Editing a minibinder against a DUF3828 domain

The starting design was a 65-residue helical minibinder, modelled lying across the β-strands of a DUF3828 domain-containing protein from Nitrospinaceae.

Target sequence: MTFHHPVSKLILLTACLALPPLMTSGCTNAPEKHLEQLNKIIKIYNNAFESKSTTGGSKYVTEEKRKDYLIDYAEIQERVSFNESQILDFQYLKDGETVPLDVKDPEKEFNEARILMRYKILTKPSVTLKTIIIEQHWTYDGVMWLLDPDLKPFLQ

Starting binder: QRAGFPVSRLIEMGIEPEALLQYFLNKGDDEGVEAALENAPPSSKPTVEKYEAVWERLKAKRAAQ

Predicted structure:
Amino acid sequence: MTFHHPVSKLILLTACLALPPLMTSGCTNAPEKHLEQLNKIIKIYNNAFESKSTTGGSKYVTEEKRKDYLIDYAEIQERVSFNESQILDFQYLKDGETVPLDVKDPEKEFNEARILMRYKILTKPSVTLKTIIIEQHWTYDGVMWLLDPDLKPFLQ
Amino acid sequence: QRAGFPVSRLIEMGIEPEALLQYFLNKGDDEGVEAALENAPPSSKPTVEKYEAVWERLKAKRAAQ
């Protein structure tokens, strides 16, 4: 026994019409956008580098070092196997001086970052897994974040 | 305003002695090299001896420039 139940009562609630407050969505997130941009570029670079893509992350490398980067990266593609990678620490700087990034100062500005990387790698002809530490130096040029690389430690 | 990560922080992370020594040698950070050599466990004696020799060669190379 299942029958239609007529619903005989509809209660209409009159919404209180209030002047809508000005929406502030999307405003004043420049410090968070700046840090998000850096974190995204670091992730993309590390992925391109460690996956041995054809040019690695060379488009994020400073122009003056790009040729030397590609020469060293070609040797890395041949000799190095990446077992693990890990970001150990971050340092943010303004004009060469360390700046703390906290939630109380959303307008804090930085234009340089140092990223401490730990790799576990095999570098031919060695068959022994080794740990190396690499410091990535990122600088903001007003448009994009650029890496100042040193790839020699991978080939030692 | 020295750029870099404090030696004590890197040692506290438990980074392998060879990795620390290579890192500080590549930076030319003699204080870091000395601290890493002093904090290396006894089982790392061959590594310590190897990198002391590397360090002396690098110091001599810098002095000749």

In the binder's opening loop, F5 rested among target residues D89, F90, Q91, R114, L116 and E135. Binder residues M13, I15 and Y23 covered a hydrophobic patch formed by target L88, L116 and I133. Around it, binder R9, E16 and K27 made salt bridges to target D89, R118 and E135, respectively.

All structures and outcomes here came from computation, not experiment. Each round edited the parent sequence, meaning the best design so far, and was compared with it.

Round 1 made E52R and L58S in the binder's fourth helix, where neither residue touched the target steadily. With both in place, predicted binding rose, and they were carried forward. The new side chains also stayed clear of the target, and binder A3 lost its packing on target R114, so the contacts did not explain the gain.

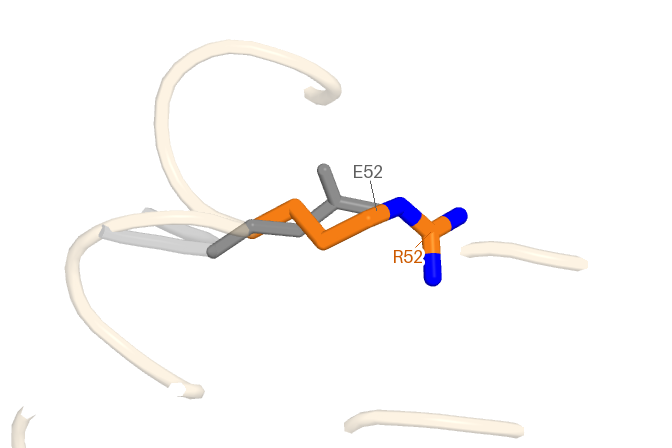
E52R, with no target residue near enough to draw; close-ups show old side chains in gray, new ones in orange and target residues in blue. Throughout, dashed lines are the polar contacts of just the one model drawn; the description keeps to bonds found in a majority of the models.

Round 2 combined F5M and Y23W, replacing the phenylalanine beside target Q91 and R114 and the tyrosine that lay on L116 and I133 and hydrogen-bonded to E135. Scoring placed the pair far below the parent sequence, with no reliable pose. Flexible methionine or bulky tryptophan may have fitted poorly, but their effects could not be separated.

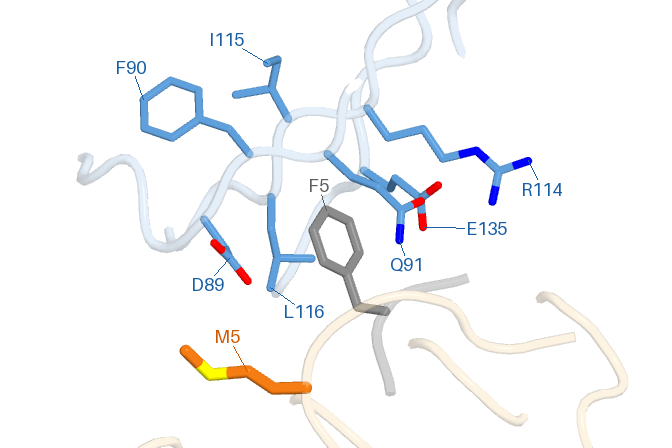
F5M laid onto the earlier design's pose, with target D89, F90, Q91, R114, L116 and E135.

Round 3 tried A19L in the second helix, where alanine sat against target T131. The variant was predicted to engage the target far less strongly than the parent sequence did. It could not be placed with confidence, perhaps because leucine projected too far where the helix approached the strand.

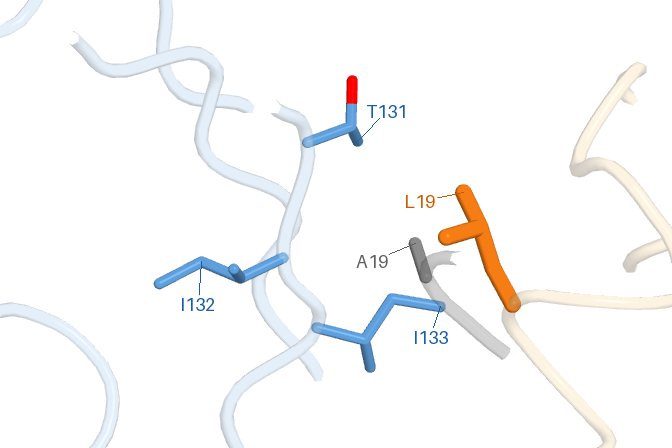
A19L beside target T131, I132 and I133.

Round 4 paired R2F with R9Q. Binder R2 made a salt bridge to target E112, while lying near the like-charged R114, and R9 bridged to D89. Predicted binding strength was far lower than for the parent sequence, and no dependable pose emerged. Removing both positive charges probably cost attraction to those acidic residues.

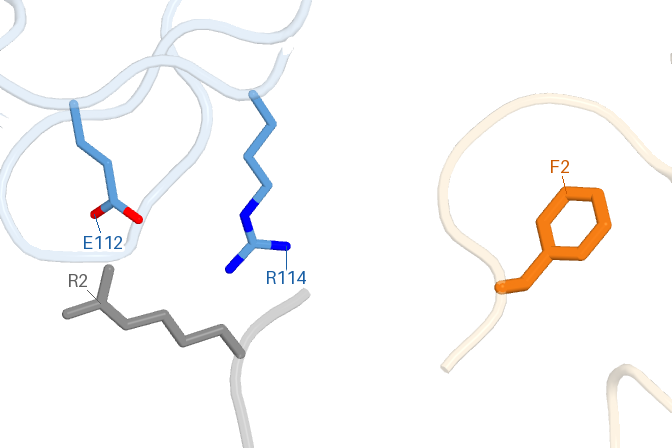
R2F laid onto the earlier design's pose, with target E112 and R114.

Round 5 introduced E16D, shortening the glutamate that paired with target R118 and touched T131, and S58L, restoring a leucine away from the interface. The binder ended up binding worse in the model. D16 still touched T131 but lost the salt bridge, suggesting too short a reach, although the reversal at 58 may have contributed.

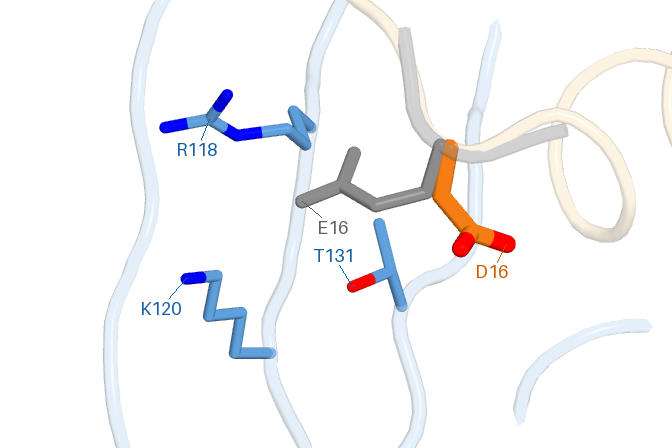
E16D with target R118, K120 and T131.

Round 6 made A3L and R9H. The alanine only grazed target Q91 and R114, while the arginine paired with D89. Predicted affinity was compromised. In a shifted pose, L3 reached target L116, H9 had no lasting partner, and binder F5 left F90, Q91 and R114. New hydrophobic contacts apparently did not make up for those losses.

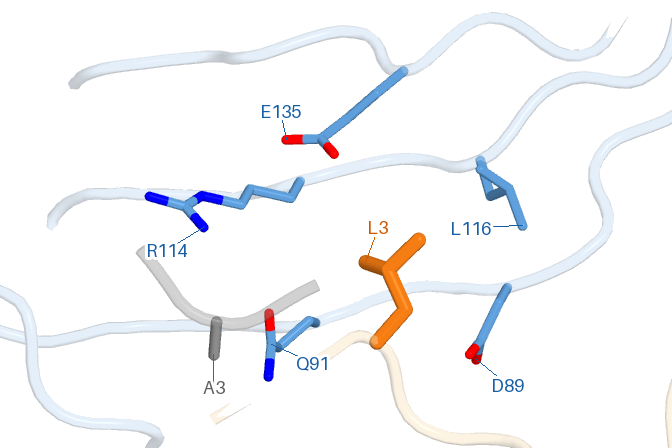
A3L, with the old binder laid onto the new pose, near target D89, Q91, R114, L116 and E135.

Round 7 combined R9L and Y23L, replacing the partner of target D89 and the ring over L116 and I133. With these in place, computed binding fell steeply. The pose moved, L9 found no steady contact, and L23 lay on target I134 instead. Either the missing charge or the missing ring could have been responsible.

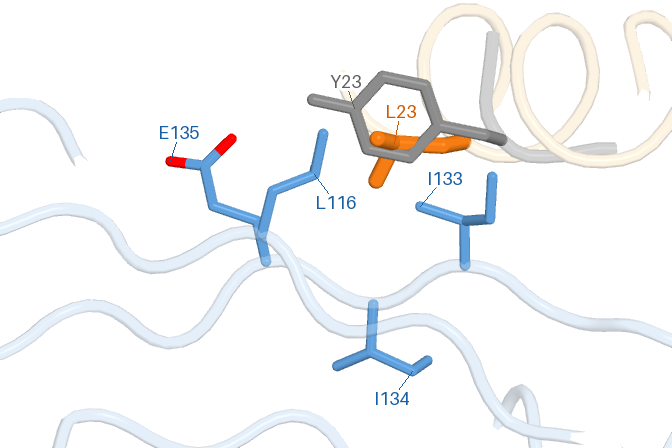
Y23L with target L116, I133, I134 and E135.

Round 8 tested Y23L alone, at the tyrosine spanning target L116, I133 and E135. Scoring put it far below the parent sequence. Leucine kept only I133, and binder M13 and I15 lost packing even as other residues gained some. This edit was thus damaging by itself, probably because leucine could not cover the surface as a broad, flat ring did.

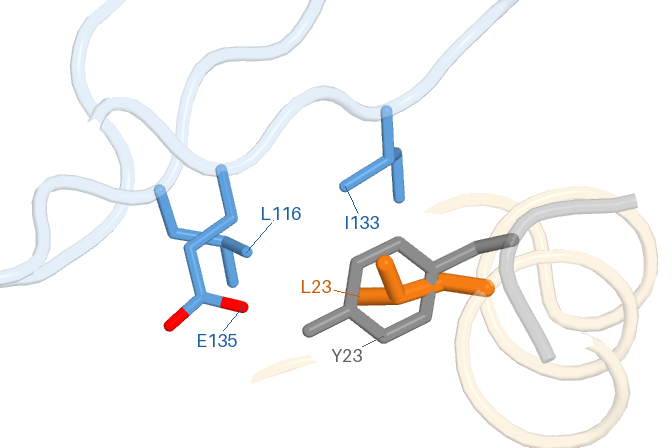
Y23L with target L116, I133 and E135.

Round 9 made M13E in the first helix, where methionine packed against target L88, D89 and L116. The variant was predicted to engage the target more strongly and became the parent sequence. E13 itself made no steady contact. Elsewhere, binder A3 gained a backbone hydrogen bond to Q91, P6 met D89 and A19 reached I133, while F5 and I15 lost some packing. The interface may have settled more favorably without methionine, though the contacts gave no clear reason.

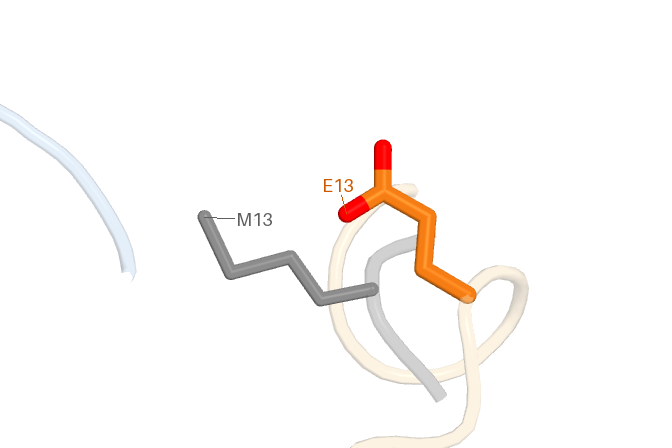
M13E, with the old binder laid onto the new pose and no target residue near enough to draw.

Round 10 tried A3S, at the alanine now hydrogen-bonded through backbone to target Q91. Predicted binding strength seemed level with that of the parent sequence, which was retained. Serine kept that bond and added a backbone bond to R114, so either small side chain appeared to suit this loop.

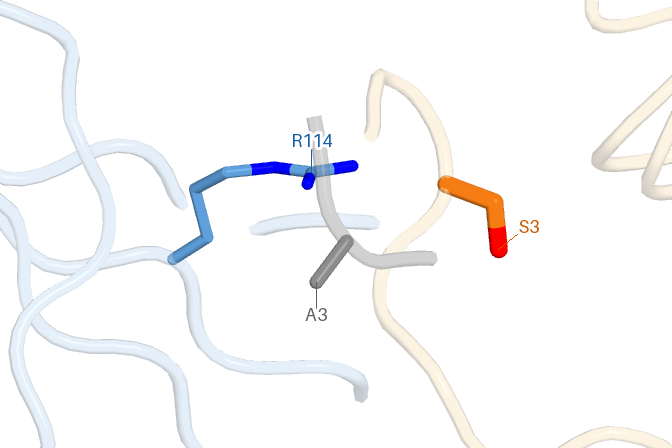
A3S, with the old binder laid onto the new pose, beside target R114.

Round 11 brought P6N and A19P. The proline touched target D89, and the alanine lay on T131 and I133. The binder ended up with better predicted binding, and both edits were kept. N6 made a backbone hydrogen bond to D89, while P19 extended its packing to I132. Binder R9 also bonded to the L88 backbone, although G4 and E16 lost hydrogen bonds. Asparagine offers the backbone NH that proline lacks, and a compact proline may have fitted at 19 where leucine had not, but neither edit was tested alone.

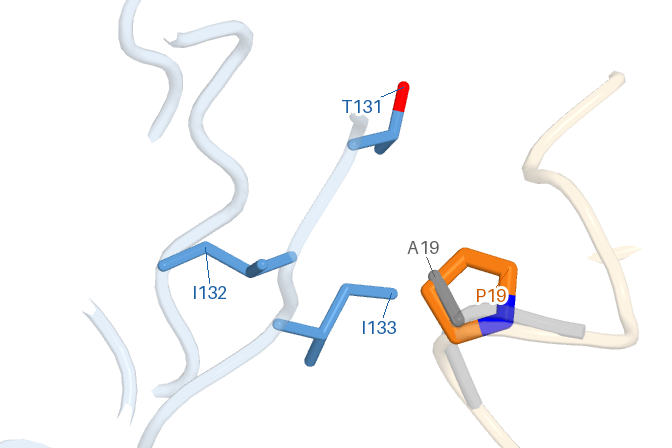
A19P against target T131, I132 and I133.

Round 12 combined L20E and K27D. The leucine rested on target I133, and the lysine paired with E135 while lying near R114. Predicted affinity was severely compromised, with no trustworthy pose. Placing one carboxylate against a hydrophobic side chain and another beside a glutamate offered two plausible causes.

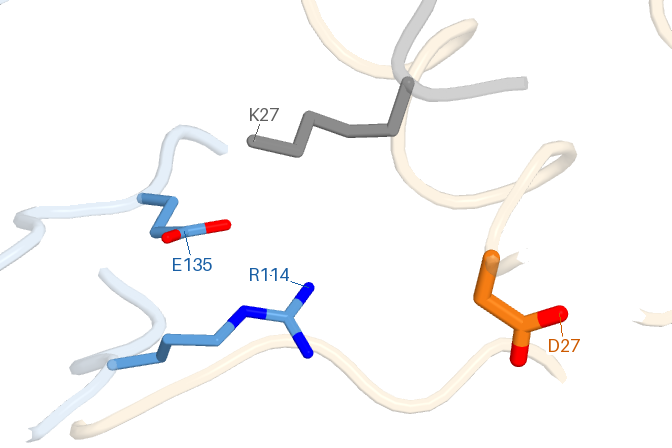
K27D laid onto the earlier design's pose, with target R114 and E135.

Round 13 made L10F, at a leucine touching target L88, and E16D, at the partner of R118 and T131. With both in place, modelled binding fell sharply. F10 spread onto D89 and L116, but D16 lost steady contact, and binder P19 left I132 and I133. The shorter acid was again a suspect, though the larger ring could also have disturbed the fit.

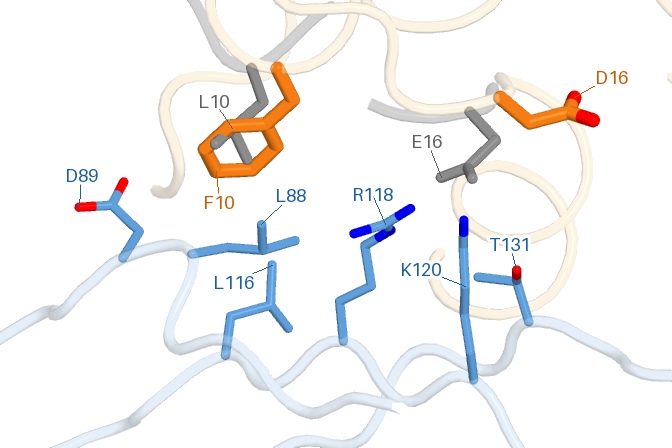
L10F and E16D with target L88, D89, L116, R118, K120 and T131.

Round 14 paired E16D with K27Y, changing the residues that bridged to target R118 and E135. Scoring placed the variant far below the parent sequence. D16 again had no steady partner, and Y27 merely brushed E135 and D150. The loss of both salt bridges was the likely cause.

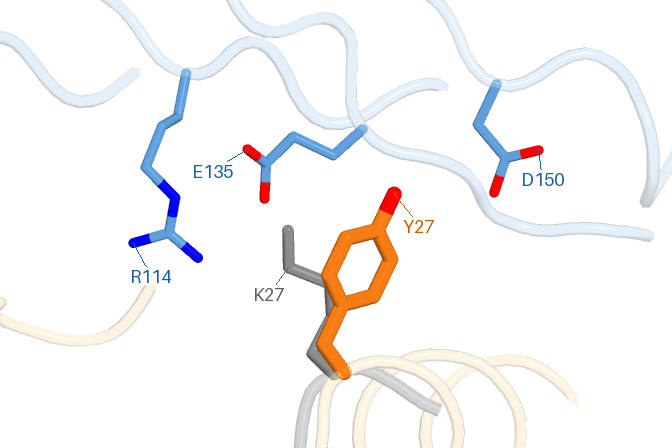
K27Y with target R114, E135 and D150.

Round 15 tried Y23F. The tyrosine now hydrogen-bonded to target R114 and E135 and packed on L116, I133, I134 and E135. The variant was predicted to engage the target about as strongly as the parent sequence, which stayed unchanged. Phenylalanine kept the packing without the hydrogen bonds. Set beside Y23L, this suggested that the ring mattered much more than the hydroxyl.

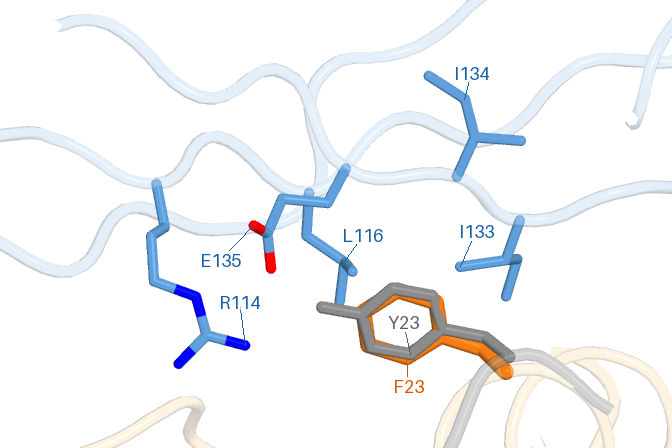
Y23F with target R114, L116, I133, I134 and E135.

Round 16 made F5L, at the ring nestled among target D89, F90, Q91, R114 and L116. Computed binding strength was far lower than for the parent sequence. Leucine touched only D89 and L116, and binder A3, N6 and R9 lost their backbone-mediated hydrogen bonds. The ring probably both filled this site and held the loop against the strand.

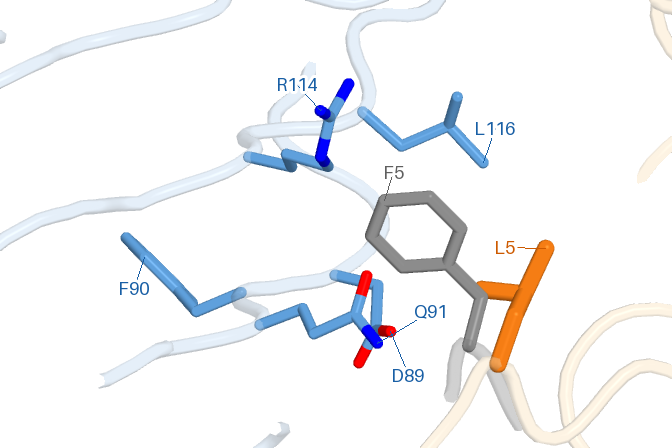
F5L with target D89, F90, Q91, R114 and L116.

The best design came from round 11 and carried P6N, M13E, A19P, E52R and L58S. Its predicted binding was far better than the starting design's, and its interface was modelled with confidence.

Final binder: QRAGFNVSRLIEEGIEPEPLLQYFLNKGDDEGVEAALENAPPSSKPTVEKYRAVWERSKAKRAAQ

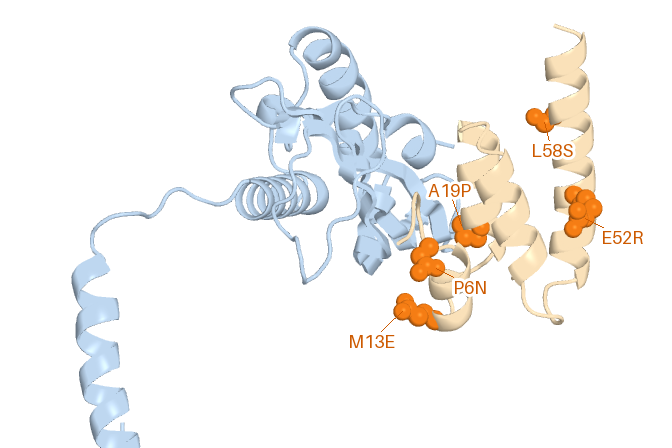
The final complex, with the target pale blue, the binder pale orange and side chains that differ from the start as orange spheres.

Against this target, the predictions favored two aromatic anchors on the binder: phenylalanine at 5, beside target Q91, R114 and L116, and tyrosine or phenylalanine at 23, over L116 and I133. They favored a compact residue at 19 against target T131 to I133, a small one at 3, and glutamate over methionine at 13. The best design also used N6 for a backbone bond to target D89, and L10, I15 and L20 to cover L88 and I133.

Around this core, the predictions favored complementary charges with enough reach: binder R9 for target D89, E16 for R118 and K27 for E135, although these were only ever changed alongside other edits. The clearest choice to avoid was leucine at 5, 19 or 23, followed by shortening, removing or reversing those charged side chains.